# Mutating a minibinder against a Herbiconiux siderophore-interacting protein

The binder covered a patch of β-strands on the target, a siderophore-interacting protein from Herbiconiux (possibly just one domain of it). Valine, leucine, alanine and tryptophan made up the greasy middle, bordered by a polar loop and a helical stretch near the C-terminus. The binder, a helical protein of 79 residues, lay across this patch with its first and third helices.

Target sequence: MTAEPESLRELRLALTLGDRIAVETVLDDAVVLVADRGRDSSPVRGRAAVGRALLAELGGLPGRVVLGAHDVNGETGIVARADGRVVAVLLAELRNDGVAAVWLVTSPAKLSRWW

Starting binder: MSKLEEIEKLIEEIANSGDDVKKEVRIYNKLKKLVEEFEKEIEKNKGKFSEEELNLFRTYKYAYKIIEKYLSPELKKQQ

Backbone model:
């Protein structure tokens, strides 16, 4: 069994359900998101804004997305798959039993180098 | 522009670099220098920085470490 940190598992389940309140609850008040799309990217700050952005980014992915916990360069992360193909990778800094930072990669070029 | 703002801007530039790996490596090298410089400033002047500044730097260091891992095959090629 892969050891998945509790806060990361809670985030993954909240994102899977599309439960905005559950997502916000896992996020630190001062959370920062980098949504790395390869272009038109800006950091997003704050629990509410980051929660909306995460759900919007994952909701915009093609196909039916399934989230799983996986090893990503020696760290447990969340990998989003559609039809078996990786469409996003999410890494999180965990702090004080919450999520302090999120790096969400959806850029196809960067995903090909990671997987 | 403060050093934290410069660091954030470089992180944003990498997120906006498309599939231009040489540009990503160039930005990474600038980012590395600024992170190392700011870390030394913190060590030298520990009482100078607010908790908010220190927490934000920790977040940017996390991003920097992700970028480093992501680019590591290319960084080895650029010796």
């Amino acid at each position: 069994m892969t050891a998945e940190p509790e806060s990361l598992r809670e985030l993954r389940l909240a994102l899977t359900l599309g439960d905005r309140i559950a997502v916000e609850t896992v996020l630190d008040d001062a959370v920062v998101l980098v949504a790395d799309r390869g272009r038109d990217s800006s950091p997003v700050r704050g629990r509410a804004a980051v929660g909306r952005a995460l759900l919007a980014e994952l909701g915009g992915l093609p196909g039916r997305v399934v989230l799983g916990a996986h090893d990503v360069n020696g760290e447990t992360g969340i990998v989003a798959r559609a039809d078996g193909r990786v469409v996003a990778v999410l890494l999180a800094e965990l702090r004080n039993d919450g999520v302090a930072a999120v790096w969400l990669v959806t850029s196809p070029a960067k995903l090909s180098r990671w997987w | 522009m403060s050093k934290l703002e410069e660091i954030e801007k470089l992180i944003e530039e990498i997120a906006n670099s498309g599939d231009d790996v040489k540009k990503e490596v160039r930005i990474y090298n600038k980012l590395k220098k600024l992170v190392e410089e700011f870390e030394k400033e913190i060590e030298k002047n520990k009482g100078k920085f607010s908790e908010e500044e220190l927490n934000l730097f920790r977040t940017y260091k996390y991003a920097y470490k992700i970028i480093e891992k992501y680019l590591s095959p290319e960084l080895k090629k650029q010796q």

All structures and outcomes here were computed, so treat them as plausible but untested predictions. Each variant was built on and compared with the best design so far, called the parent. Mutations always refer to the binder.

## 1. A15F/R58Y

In simulations of the complex, this variant was predicted to bind far less favorably than the parent, and no reliable pose emerged. A15, on helix 1, had nestled against target D36, with its backbone hydrogen-bonded to G38 and S41. Phenylalanine may have been too bulky there, though losing helix 3's R58 beside target R95 could also have mattered.

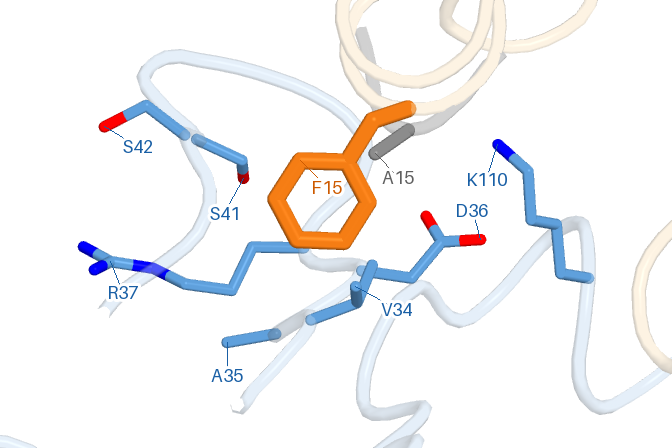
A15F near target D36, S41 and S42, with the old side chain gray, the new one orange and target residues blue. Dashes in these pictures mark polar contacts in a single prediction; the text counts only contacts that most of the models share.

## 2. E12K/A15V/G18W

With these mutations, the binder was predicted to track the parent closely. The pose shifted, and V15 left the target's polar loop for the more hydrophobic V34 and W103. K12 lost the hydrogen bond to target S42, while W18 only grazed K110 and R113. New salt bridges from binder R58 to target D28 and D29 may have compensated.

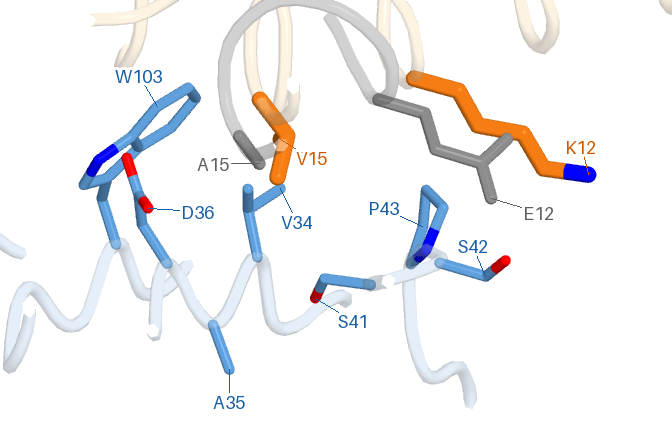
A15V and E12K with target V34, S42, P43 and W103.

## 3. I14V/N16H

Introducing I14V/N16H into helix 1 left the predicted affinity about the same. V14 kept its backbone hydrogen bond to target K110 and gained contact with W103. H16 lay along target R39, D40 and S41 much as asparagine had, but lost the bond to D40's backbone. Extra packing apparently balanced lost hydrogen bonds.

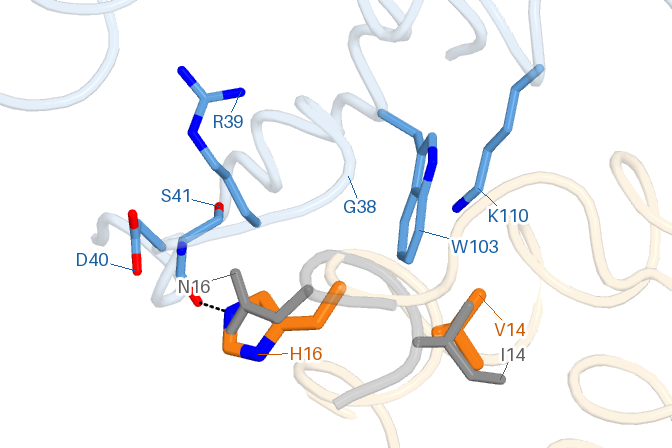
N16H and I14V with target R39, D40, S41, W103 and K110.

## 4. E24Y/R58K/Y62F

This triple mutation left modelled binding essentially as it was. On helix 2, Y24 traded salt bridges with target K110 and R113 for packing and a hydrogen bond on K110. On helix 3, K58 hardly reached target R95. F62 lost tyrosine's hydrogen bonds to target E75 and A92, but stayed on L91, A92 and E93 and added A101.

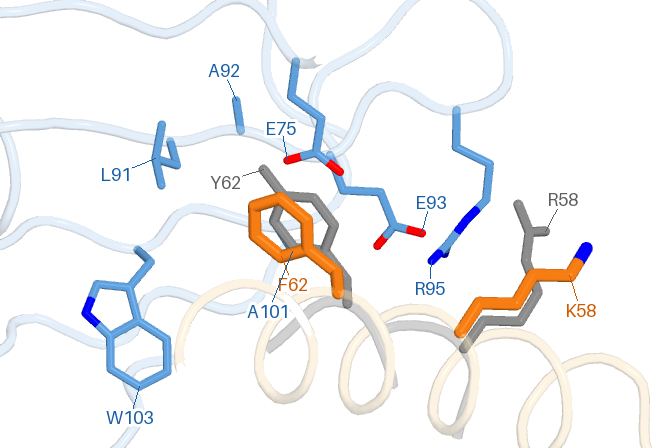
Y62F and R58K with target E75, L91, A92, E93, R95 and A101.

## 5. G18A/V21N

Against the target, G18A/V21N made for a roughly unchanged binder in the model. A18, in the loop after helix 1, lost glycine's backbone hydrogen bond to target G38. N21, on helix 2, hydrogen-bonded to target R113 where valine had rested against it. Arginine offers both a hydrocarbon stem and a polar tip, which may explain why either partner served.

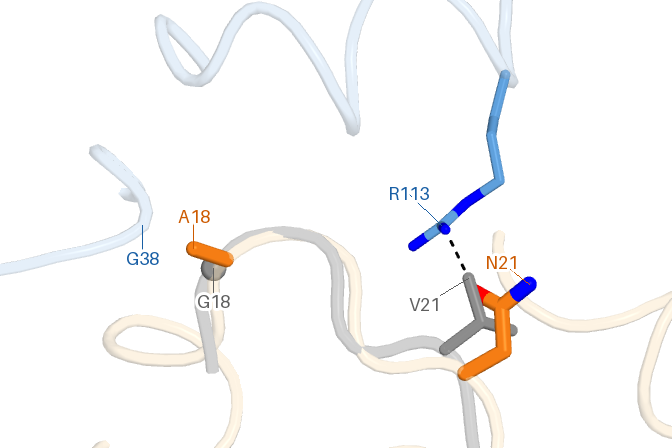
G18A and V21N with target G38 and R113.

## 6. I11W/E12D/I14V

The simulations predicted that this variant would bind less favorably than the parent, and gave no dependable pose. I11 had rested on target W103, where a second tryptophan might not fit, and the shorter D12 might not reach target S42. I14V had been tolerated in variant 3, making the other two likelier suspects.

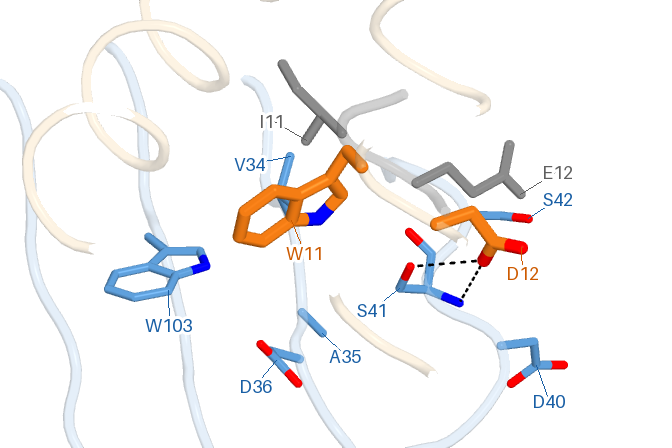
I11W and E12D with target V34, S41, S42 and W103.

## 7. N55D/K69Y

Carrying this helix 3 pair, the binder was expected to keep pace with the parent. D55 formed a salt bridge with target R95, which asparagine had scarcely touched. Y69 gave up the bridge to target E75 and leaned on N73 and W114, while binder Y70 lost hold of target R113. The gains and losses seemed to cancel.

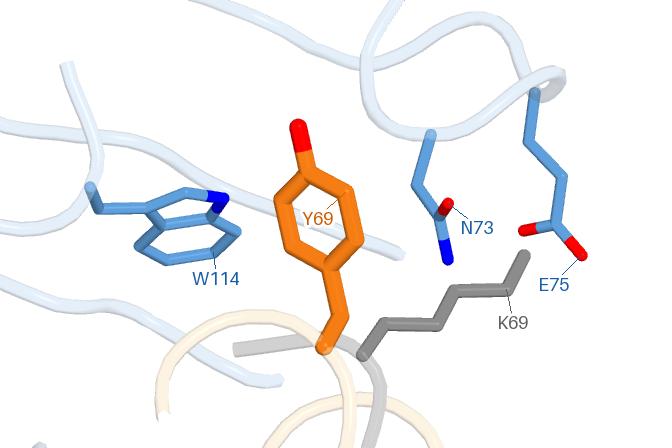
K69Y with target N73, E75 and W114.

## 8. E12Q/A15H

Introducing E12Q/A15H lowered the predicted affinity and left the pose uncertain. Glutamine could in principle have kept E12's hydrogen bond to target S42. Crowding of target D36 and S41 by histidine was therefore the more plausible cause, though neither mutation was tested alone.

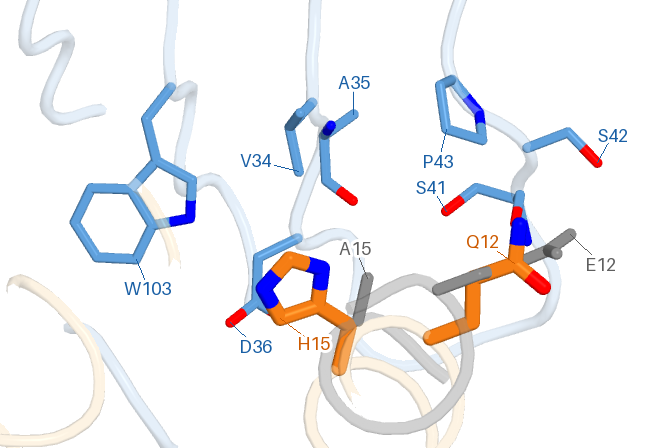
A15H and E12Q with target D36, S41, S42 and P43.

## 9. A15V/N16E

This pair weakened computed binding, and the model could not place the binder with confidence. N16 had hydrogen-bonded to the backbone of target D40 and S41. Glutamate cannot donate such bonds and would bring a negative charge near D40. V15 had been accommodated in variant 2, but with different partners and a shifted pose.

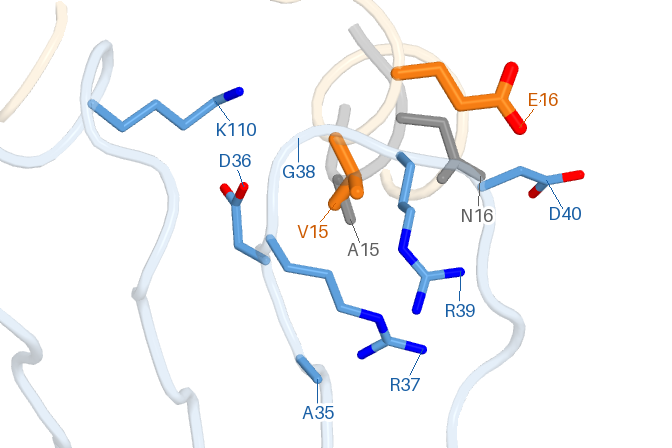
A15V and N16E with target D36, G38, R39 and D40.

## 10. A15D/V21E

A15D/V21E made for a worse binder in the predictions. E21 gained a salt bridge with target R113. D15 hydrogen-bonded to target S41 but lost alanine's contacts with D36 and G38, perhaps repelled by D36. The pose moved, and helix 1 lost contacts from E8 to target P43 and from E12 to target S42.

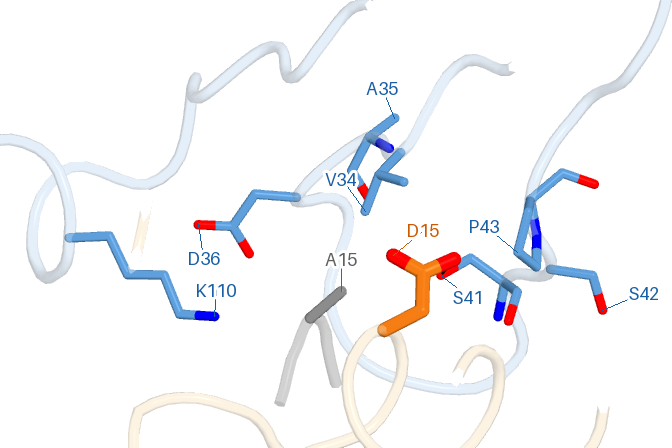
A15D with target D36, S41, S42 and P43.

## 11. E24L/I66V

In simulations, this variant was predicted to bind more favorably than the parent, and it took the parent's place. L24 exchanged the salt bridges to target K110 and R113 for packing on K110 and W114. The smaller V66, on helix 3, left target W114, kept L91 and W103, and reached A92, E93 and A101 as the pose shifted. Together they may have seated the binder better on the hydrophobic surface.

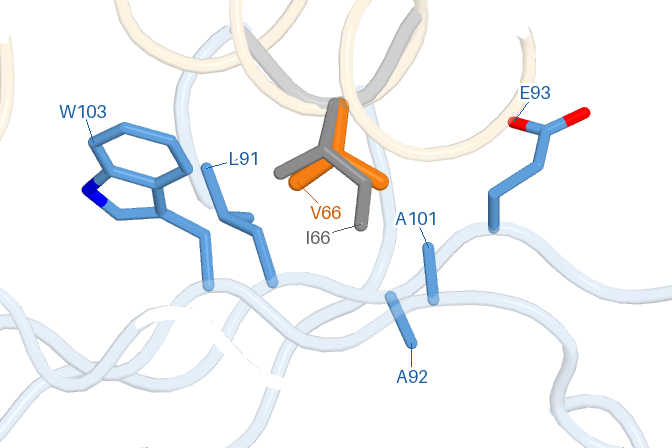
I66V with target L91, A92, E93, A101 and W103, the old binder overlaid on the new pose.

## 12. S17T/N55E/Y70F

With these mutations included, the binder was predicted to outbind the parent by a wide margin, and it became the new parent. T17 kept the loop's backbone hydrogen bond to target K110. E55 touched target A30 but sat near the like-charged D29. On helix 3, F70 lost tyrosine's hydrogen bond to target D36 and its contacts with W103 and V105, settling against K110, W114 and W115.

Binder V21 and E74 also engaged target W114. A nonpolar ring beside the tryptophans was an appealing explanation, but no mutation was isolated.

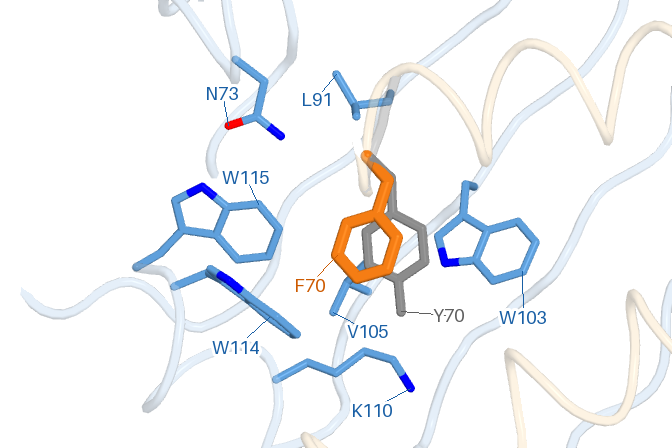
Y70F with target W103, V105, K110, W114 and W115.

## 13. T59Q/Y62F

Introducing this helix 3 pair raised the predicted affinity, and both mutations were carried forward. The longer Q59 kept threonine's hydrogen bond to the backbone of target A30, added one to A100, and packed on V32 and A101. Y62 had been hydrogen-bonded to target R95, whereas F62 lay across L91, A92, E93, A101 and V102. Binder E55 now formed a salt bridge with target R95.

Y62F had also appeared in the neutral variant 4, so any benefit from it probably depended on context.

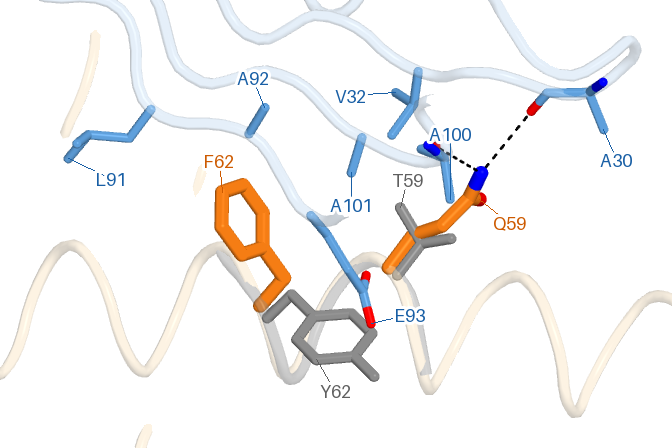
Y62F and T59Q with target A30, V32, L91, E93, A100 and A101, the old binder overlaid on the new pose.

## 14. A15H/N16A/Q59M

This combination sharply weakened modelled binding and yielded no trustworthy pose. Alanine and methionine could not supply the side-chain hydrogen bonds that N16 and Q59 had made to the target backbone. Histidine at position 15 may again have crowded the target's loop.

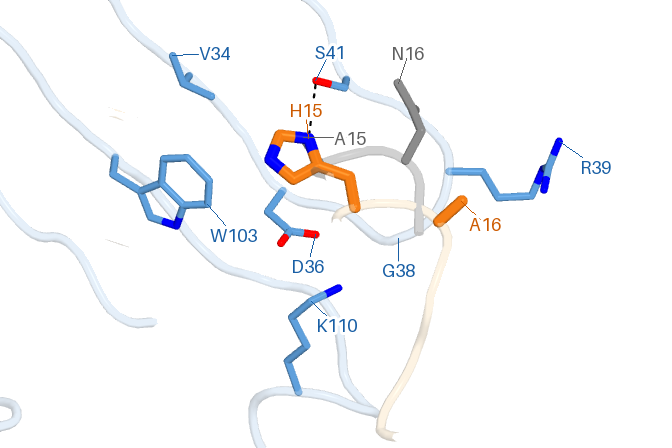
A15H and N16A with target D36, G38, R39 and S41.

## 15. E8L/G18H

Against the target, E8L/G18H made for a poorer predicted binder. L8, on helix 1, still touched target P43 but could not form the salt bridge to R45. H18 rested on target A109 and lost the backbone bond to K110, while binder D19 came away from target R113 and W114. Either loss could have been responsible.

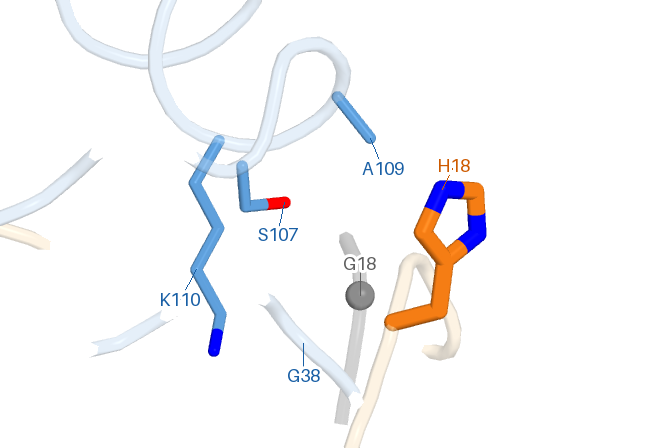
G18H with target G38, S107, A109 and K110.

## 16. F62L/F70Y

In the modelled complex, the F62L/F70Y variant was expected to bind much less favorably than the parent. L62 covered only target E93 and A101, losing L91, A92 and V102. Y70 kept target K110 but lost W114 and W115. Leucine presumably covered too little of the strands, and the restored hydroxyl may have displaced the ring, but their shares could not be separated.

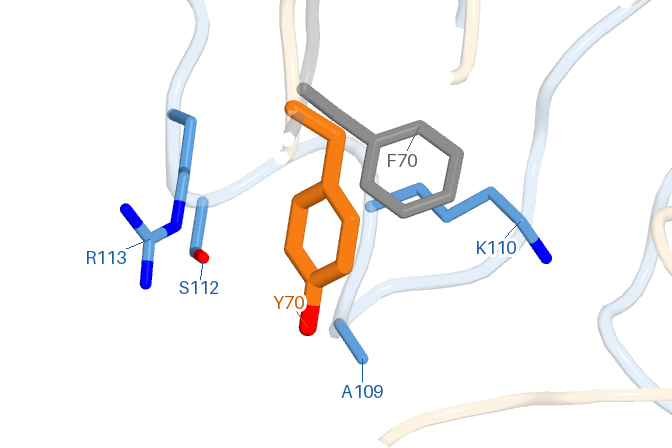
F70Y with target A109, K110, S112 and R113, the old binder overlaid on the new pose.

## 17. E12M/L56F/F70L

With this trio, the binder was expected to perform about like the parent, which was retained. M12 traded the hydrogen bond to target S42 for broader packing that included V34 and S41. F56, on helix 3, reached target R45. L70 lost target K110 but held W114 and W115, suggesting that nonpolar contact there mattered more than aromaticity.

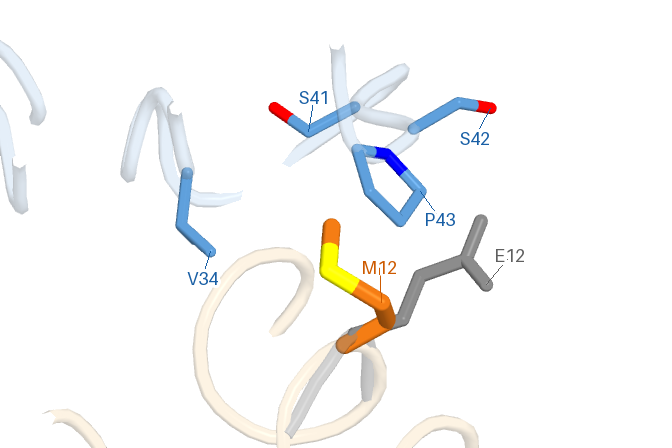
E12M with target V34, S41, S42 and P43.

## The final design

Variant 13 was the best overall, carrying S17T/E24L/N55E/T59Q/Y62F/I66V/Y70F. It was predicted to bind far better than the starting design, with a confidently modelled interface.

Final binder: MSKLEEIEKLIEEIANTGDDVKKLVRIYNKLKKLVEEFEKEIEKNKGKFSEEELELFRQYKFAYKVIEKFLSPELKKQQ

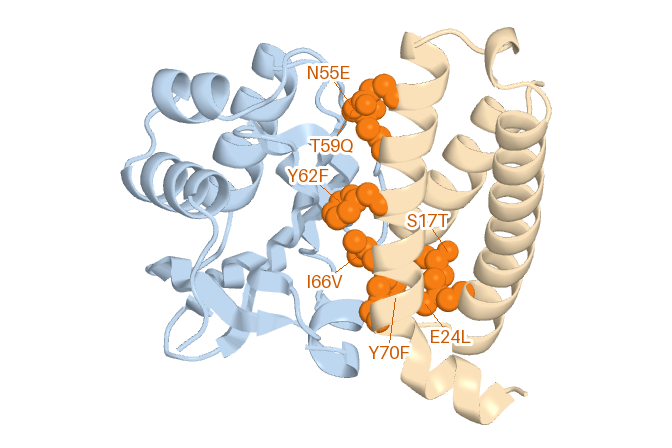
The final complex, with the target pale blue, the binder pale orange and side chains that differ from the start as orange spheres.

## What this target wants

The predictions favored nonpolar side chains over the target's strands and tryptophans. Binder F62 and V66 covered the area around target L91, while binder I11, I14, A63 and I67 gathered on target W103. Binder V21, L24 and F70 met target W114. Phenylalanine or leucine suited position 70, whereas pairing tyrosine there with leucine at 62 was strongly disfavored.

Around the edges, the favored design used polar partners: binder N16 and Q59 for the target backbone, E8 for target R45, and E55 for target R95. An added salt bridge did not guarantee a predicted gain, and position 12 tolerated both lysine and methionine.

The predictions argued for keeping alanine at binder position 15, against the target's loop. Every variant that replaced it fared worse, except one with valine and a shifted pose. They also discouraged bulk at position 11 and removing the hydrogen-bond donor at 16. Since mutations always came in groups, these single-position preferences remain inferences.